User: What surface does this nanobody cover on its target, an ABM domain-containing protein from Actinomycetes?

Target: MSEARVRPGRFEAFHAMLVSAVREFPALHPGLLDHEVLLAPPDSVLYVSRWRDEKALAAYAGEGWRDQPVVLPGEEEYLAEPLRVRHFTRASLD

Starting nanobody: EVQLVESGGGLVQAGGSLRLSCVASGISLKNGFLAWYRQPPGNERDWVATILGGHTLYADSVKGRFTVSRDNAKNTLYLQMNSLEPEDTATYYCWDQRHRIWGQGTLVTVSS

Computed backbone of the complex, before any changes:
């Protein structure tokens, strides 16, 4: 899960850029199971992705995947602060 | 061997134009998440332009003057630079986000 805090006045442009970028991810990253973009206007966006295993996640995010976010080219110009990343595992509801 | 090789840099007077090329070998640029960066002398590397699918993005400093494009048949990323200014002087690098590789760079010098 990647969390973005967007600069004032840039929210709609950031949203459009992010959706355009992540739409290409299923074709680029075979280990990506599903993903979503969550919006909290006026300044907060989450990108949530679910990966087959840690190897698939590391292939996408690099060796520092636990605590280093993936920053897309040009993304930093939209951000009020550095991206934050958190990782979760699914719990069974059975 | 996976490589990105930039070319097309050189010395140009202010107001001039250049077209940079980035040719990939060992990988395909089709459906790539591709960008141009530049590093002015003695400074950090700055983002210039991105192409992703049919979408293009530009840094504010180059909007309206630079155009990024891709030719899938030639496996080549382009940067058309018009109305060049002395502050555009830098080494220009192409970047492939998918494979996390840089080209070697091509130097652009804009004289007044």
């Amino acid at each position: 899960m990647s969390e973005a805090r967007v600069r004032p006045g840039r929210f709609e442009a950031f949203h459009a850029m992010l959706v355009s970028a992540v739409r290409e991810f299923p074709a680029l990253h075979p280990g990506l199971l599903d993903h979503e973009v969550l919006l909290a206007p006026p300044d907060s966006v989450l990108y949530v992705s679910r990966w087959r295993d840690e190897k698939a996640l590391a292939a996408y995010a690099g060796e520092g995947w636990r605590d280093q976010p993936v920053v897309l080219p040009g993304e930093e110009e939209y951000l009020a602060e550095p991206l934050r990343v958190r990782h979760f595992t699914r719990a069974s509801l059975d | 061997e996976v490589q990105l090789v930039e070319s097309g840099g050189g010395l140009v007077q202010a107001g001039g134009s250049l077209r940079l090329s980035c040719v990939a070998s060992g990988i395909s640029l089709k459906n790539g998440f591709l960008a141009w960066y530049r590093q002015p002398p003695g400074n950090e590397r700055d983002w210039v332009a991105t192409i992703l699918g049919g979408h293009t993005l530009y840094a504010d400093s180059v909007k309206g003057r630079f155009t990024v494009s891709r030719d899938n048949a030639k496996n080549t990323l382009y940067l058309q630079m018009n109305s060049l200014e002395p502050e555009d002087t830098a080494t220009y690098y192409c970047w492939d986000q998918r494979h996390r590789i840089w080209g070697q760079g091509t130097l652009v010098t804009v004289s007044s």

Model: It covers a largely nonpolar patch. The target's helices contribute M17, S20, A21, E24, F25, L28, Y60, E77 and Y78, and its loops contribute H29, P30 and V70 through G74. Numbering is sequential along each chain, with no antibody scheme. All structures and binding changes here come from a model's predictions for each variant, not from measurement. Each step is compared with the reference, meaning the best design so far.

User: Is L52I deleterious to binding of the target?

Model: No, it is predicted to be neutral. In the binder's CDR2, L52 rests against target A21 and E24, while isoleucine keeps only A21. The E24 contact seems dispensable here, and the starting design remains the reference.

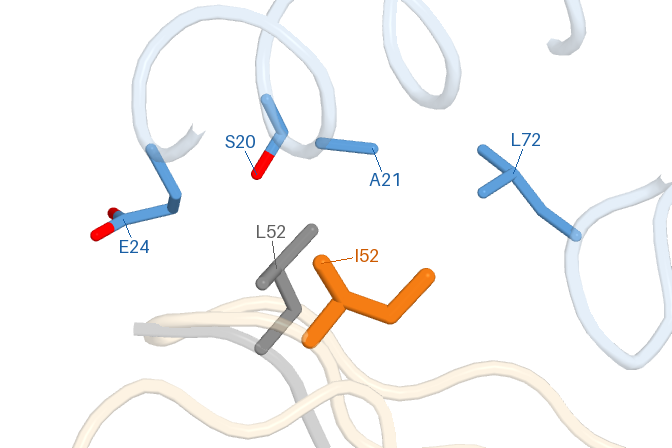
L52I near target S20, A21, E24 and L72, with the old side chain gray, the new one orange and target residues blue. Each close-up shows one of several predicted models, with close polar atoms joined by dashes; the discussion ignores those that don't recur across predictions.

User: How does binding shift, if at all, with N31K?

Model: It shifts upward in the prediction, and N31K is carried forward. The CDR1 asparagine only grazes target L28, and the longer lysine grazes both A27 and L28. Such faint contacts do not really explain the gain.

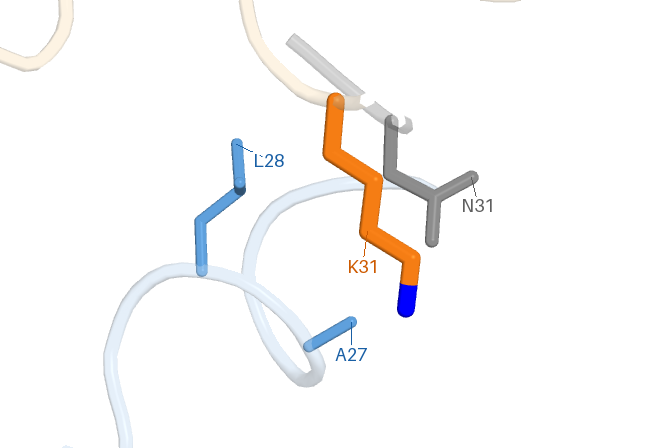
N31K beside target A27 and L28.

User: Does H55F outperform the reference at binding?

Model: Yes, it is predicted to, and it joins N31K in the reference. The CDR2 histidine lies against target S20, whereas phenylalanine spans M17, S20 and A21. A nonpolar ring plausibly suits this helix face better. Elsewhere, binder L52 gains target F25 and L28, binder F33 trades target A21 for H29, and binder R100 loses a hydrogen bond to the backbone of target Y60.

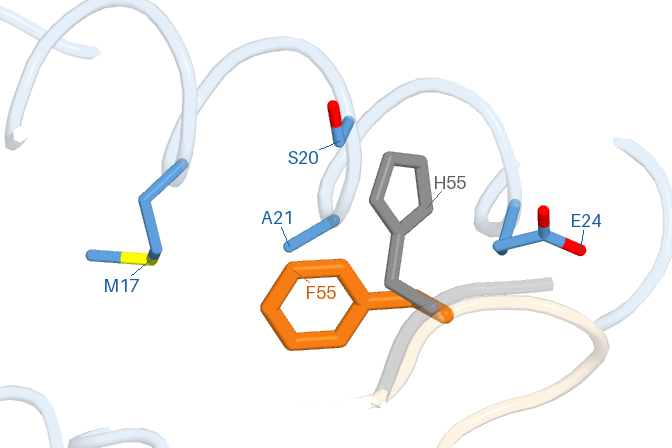
H55F near target M17, S20, A21 and E24, with the old binder laid onto the new pose.

User: True or false: G54S+L57K would cost the binder some of its binding.

Model: True, predicted binding is lost, so the reference stands. In CDR2, serine keeps glycine's backbone hydrogen bond to target E24 and adds one from its side chain. Binder L57 touches target M17, G74 and Y78; lysine gives up G74 but forms a salt bridge with E77 and a hydrogen bond to Y78. These polar bonds may not repay the cost of shedding water, though this step alone cannot separate the substitutions.

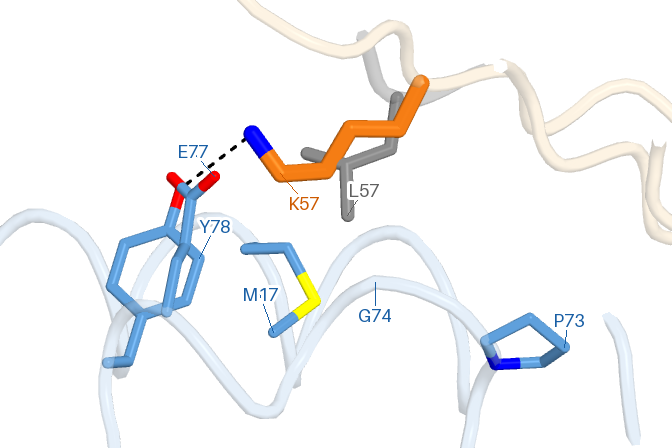
L57K among target M17, G74, E77 and Y78.

User: Categorise L29V+L57R: affinity-enhancing, affinity-reducing or affinity-neutral.

Model: Affinity-reducing, as modelled, and neither is kept. Binder position 29, in CDR1, has no stable target contact either way. Arginine at 57 retains leucine's packing against target M17 and Y78, forms a salt bridge with E77, and hydrogen-bonds to Y78 and the backbone of P73 and G74. As with lysine, binder W47 loses contact with target E77. Charge may sit poorly at 57, but L29V could also affect its own loop.

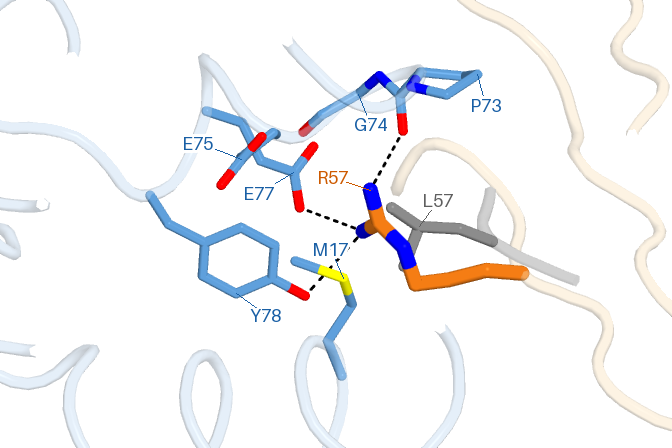
L57R near target M17, P73, G74, E77 and Y78.

User: Is L52A+G53D deleterious to binding?

Model: Yes, it is predicted to be deleterious, and the pair is dropped. Binder L52 covers target A21, F25 and L28, whereas alanine merely brushes E24. Binder G53 skims target E24 and L28; aspartate presses against E24, making a backbone hydrogen bond but bringing negative charges together. Lost packing and repulsion could each contribute.

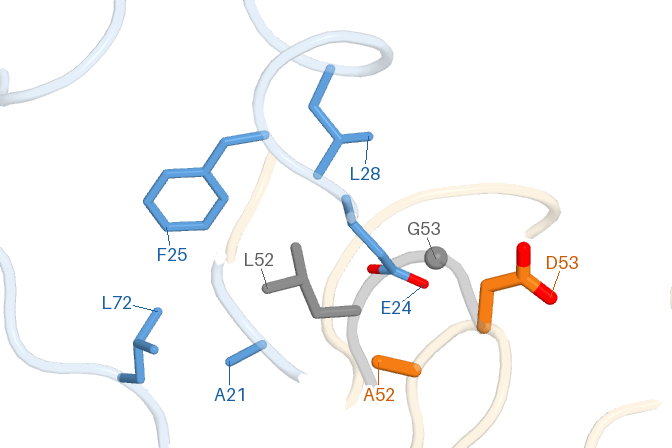
L52A+G53D facing target A21, E24, F25 and L28.

User: Can you tell me how binding shifts with L52S+F55L?

Model: Computed binding shifts far downward, so the reference holds. Serine replaces leucine's nonpolar contacts with a hydrogen bond to target S20. Leucine at 55 meets target A16 and M17, abandoning the ring's contacts with S20 and A21. The nanobody changes position, and its F33 leaves target F25 and H29. Shrinking both side chains probably removes support for the original fit.

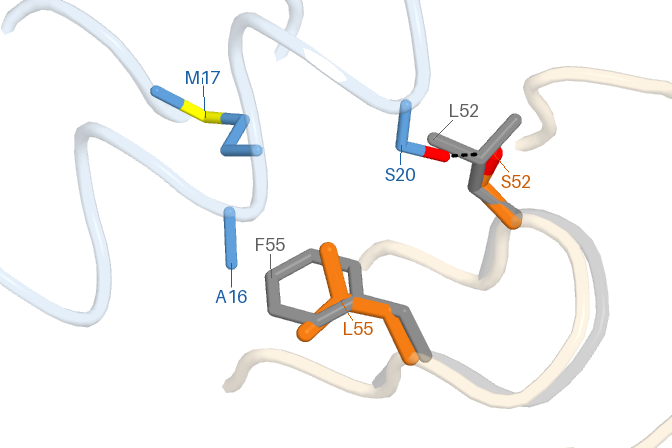
L52S+F55L near target A16, M17 and S20, with the old binder laid onto the new pose.

User: Does G54S alone outperform the reference?

Model: No, they are expected to perform alike, and glycine stays. Serine again supplements the backbone hydrogen bond to target E24 with a side-chain one, perhaps worth little more than a bond to water. This points to L57K as the likelier cause of the loss with G54S+L57K.

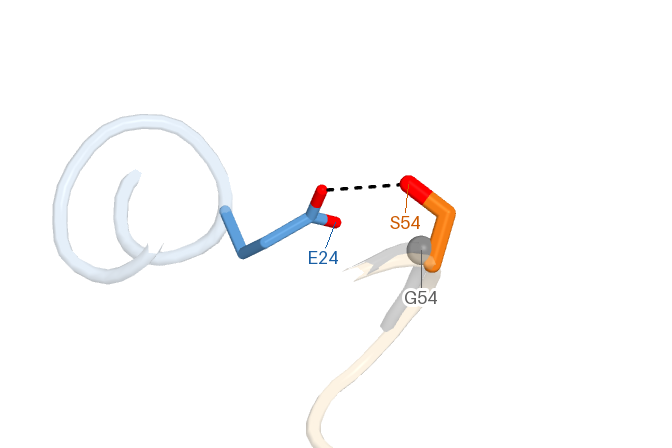
G54S beside target E24.

User: True or false: F55Y would cost the binder some binding.

Model: True, and the predicted loss is large, so F55 stays. Tyrosine still touches target M17 and S20 but loses A21. Its only addition is a hydroxyl, which suggests that the site lacks either room or a good partner for a polar group at the ring's tip.

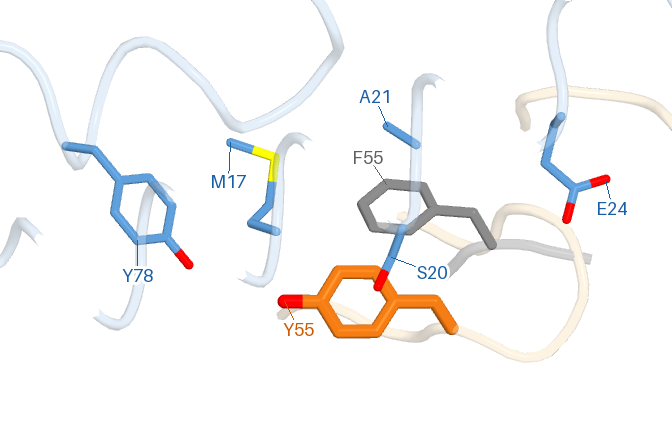
F55Y near target M17, S20, A21 and Y78.

User: How would you categorise the effect of L57I on affinity?

Model: As affinity-reducing in the model, so leucine is retained. Isoleucine preserves the contacts with target M17 and Y78 but misses G74. Since the side chains match in size and are both nonpolar, the position of the branch seems to matter.

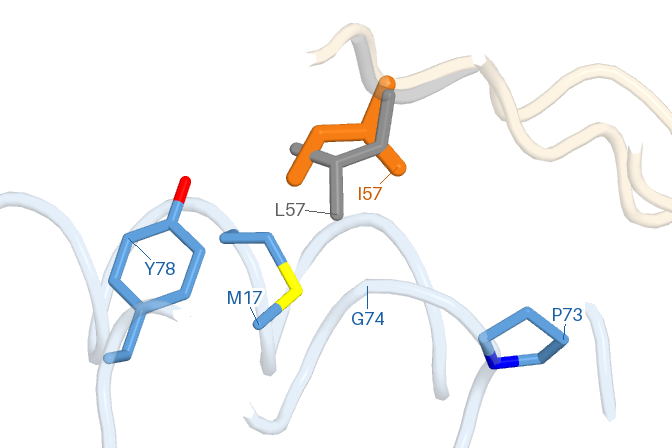
L57I among target M17, P73, G74 and Y78.

User: Is L52I+R100K deleterious to binding?

Model: No, it is predicted to be advantageous, and both substitutions enter the reference. Binder residue 52 moves its packing from target A21, F25 and L28 to L72. In CDR3, R100 lightly touches target A61 and Q68, while lysine finds no lasting partner. The contacts offer no clear explanation. L52I alone is neutral in the starting design, but that lacks K31 and F55, so neither substitution can take the credit.

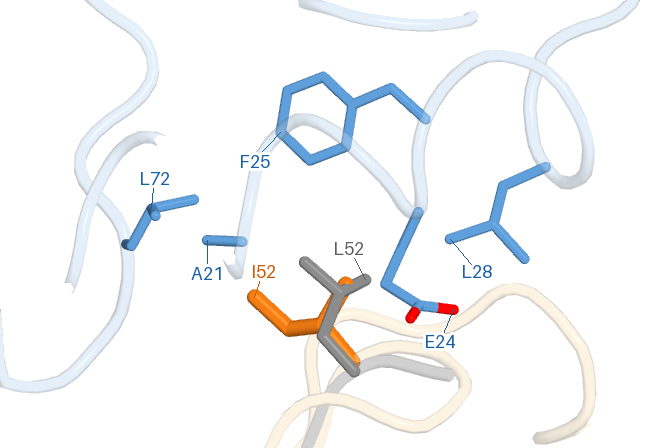
L52I near target A21, F25, L28 and L72.

User: Which way, if any, does binding shift with F33N+Q97V?

Model: It shifts sharply downward in the prediction, and neither is adopted. In CDR1, binder F33 nestles among target F25, H29, Y60, V70 and L72. In CDR3, Q97 hydrogen-bonds to the backbone of target V71 and leans on P73. The variant cannot be placed reliably, so its contacts are unknown. Asparagine lacks the aromatic surface and valine the hydrogen-bonding side chain, and either loss could matter.

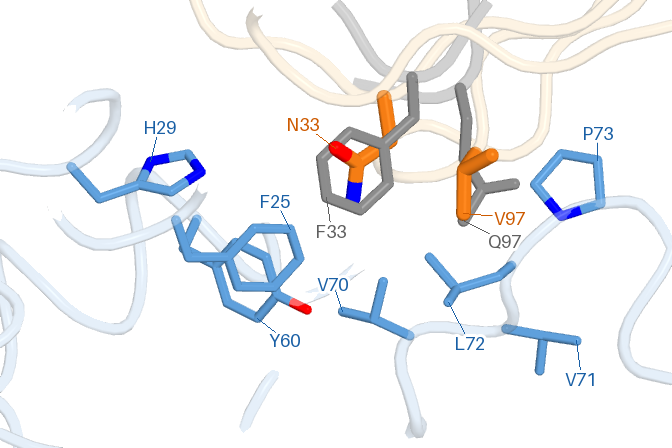
F33N+Q97V with target F25, H29, Y60 and V70 through P73.

User: Does L57K alone outperform the reference?

Model: No, it is predicted to underperform by a wide margin and is set aside. In this reference, L57 rests on target M17; lysine keeps that contact and adds a hydrogen bond to Y78. With the substitution isolated, the cost of placing a charge against a largely nonpolar surface is a likely explanation.

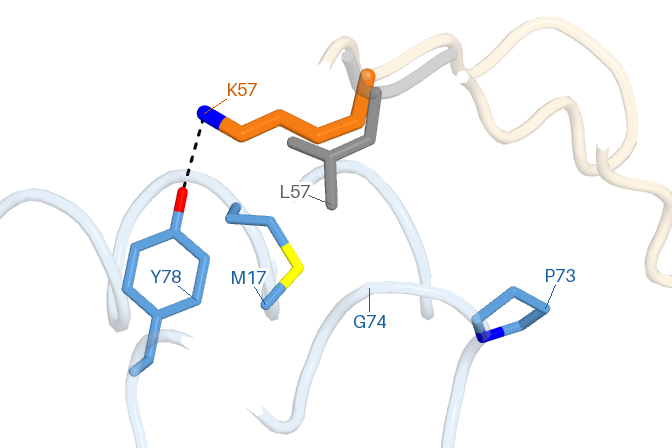
L57K beside target M17, P73, G74 and Y78.

User: True or false: F33I+L57K would cost the binder some binding.

Model: True, much of the modelled binding is lost, and the reference is unchanged. Of the ring's target partners, isoleucine keeps only F25, while picking up P73. The binder settles differently, with lysine leaving target M17 for Y78 and a salt bridge to E77, close to the positive R10. L57K is already very costly alone, so the share due to F33I is unclear.

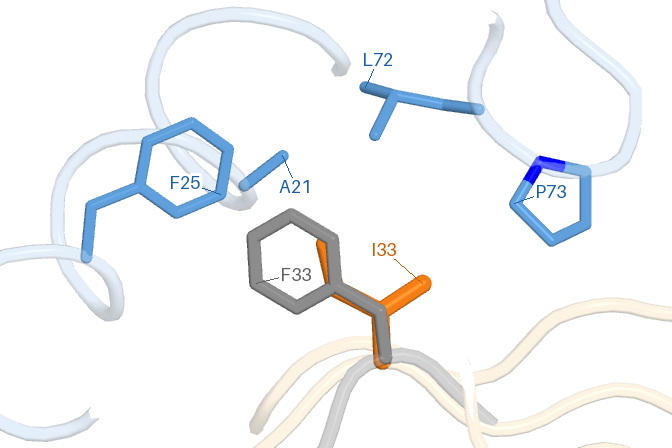
F33I near target F25, L72 and P73, with the old binder laid onto the new pose.

User: Categorise F33A: affinity-enhancing, affinity-reducing or affinity-neutral.

Model: Affinity-reducing, by prediction, so F33 remains. Alanine gives up the ring's whole cluster of contacts and touches only target P73. The binder moves, and the backbone hydrogen bond to target E24 passes from its G54 to its G32. The ring appears both to fill space and to orient the nanobody.

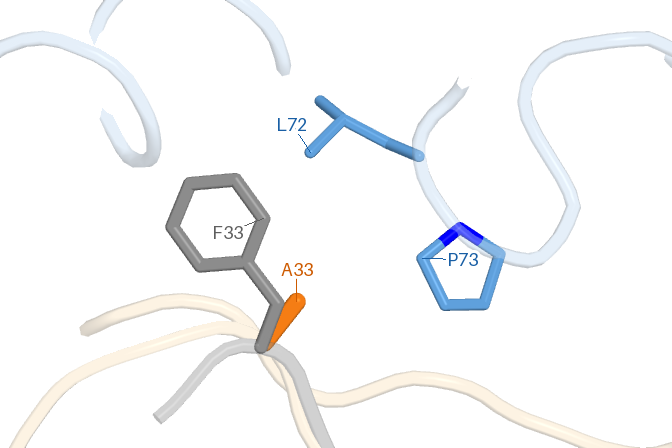
F33A near target L72 and P73, with the old binder laid onto the new pose.

User: Is G53R deleterious to binding?

Model: Yes, it is computed to be deleterious and is not kept. Where glycine hardly reaches the target, arginine lies along E24, A27 and L28 and forms a salt bridge with E24. However, binder G54 loses its backbone hydrogen bond to target E24, and binder F33 loses target V70. That G54 bond also disappears with L52A+G53D, so glycine at 53 may permit a loop shape that larger residues disturb.

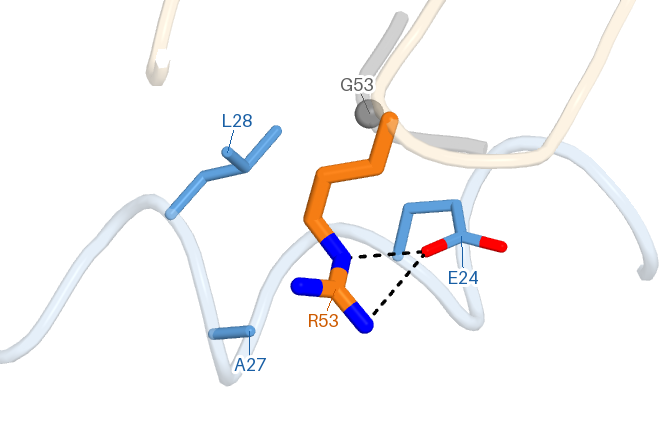
G53R beside target E24, A27 and L28.

User: Which design is best overall?

Model: The one carrying N31K+L52I+H55F+R100K. It is predicted to bind far better than the start, with a confidently modelled interface.

Final nanobody: EVQLVESGGGLVQAGGSLRLSCVASGISLKKGFLAWYRQPPGNERDWVATIIGGFTLYADSVKGRFTVSRDNAKNTLYLQMNSLEPEDTATYYCWDQRHKIWGQGTLVTVSS

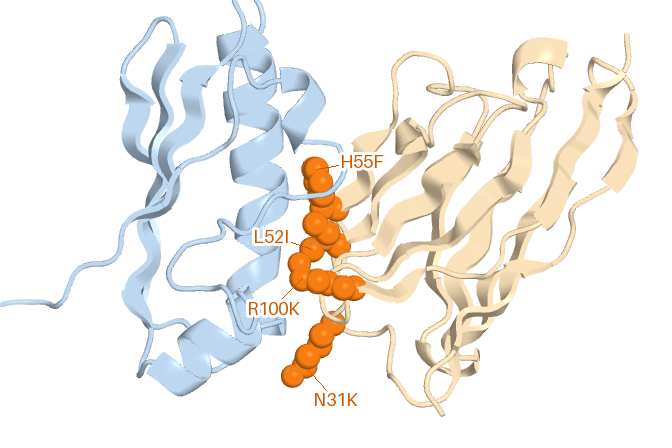
The whole final complex, with the target pale blue, the binder pale orange and the side chains that differ from the start as orange spheres.

User: What does this target want from a binder?

Model: The predictions favor closely fitting nonpolar side chains: phenylalanine at binder position 33 against target F25, H29, Y60, V70 and L72, phenylalanine at 55 across target M17, S20 and A21, and leucine at 57 on target M17. They also favor isoleucine or leucine at binder position 52, glycine at 53 and lysine at 31. Lysine at 100 is supported only together with L52I.

Around this core, binder A35, W47, T50 and Q97 gather at target P73, and the backbone of binder G54 bonds to target E24, though no step isolates the worth of these contacts.

The predictions disfavor removing the ring at binder position 33, tyrosine at 55, positive charge or isoleucine at 57, and charged residues at 53. Small residues at 52 also fare poorly, although they appear only in pairs. On this surface, preserving nonpolar fit is expected to serve binding better than adding salt bridges or hydrogen bonds.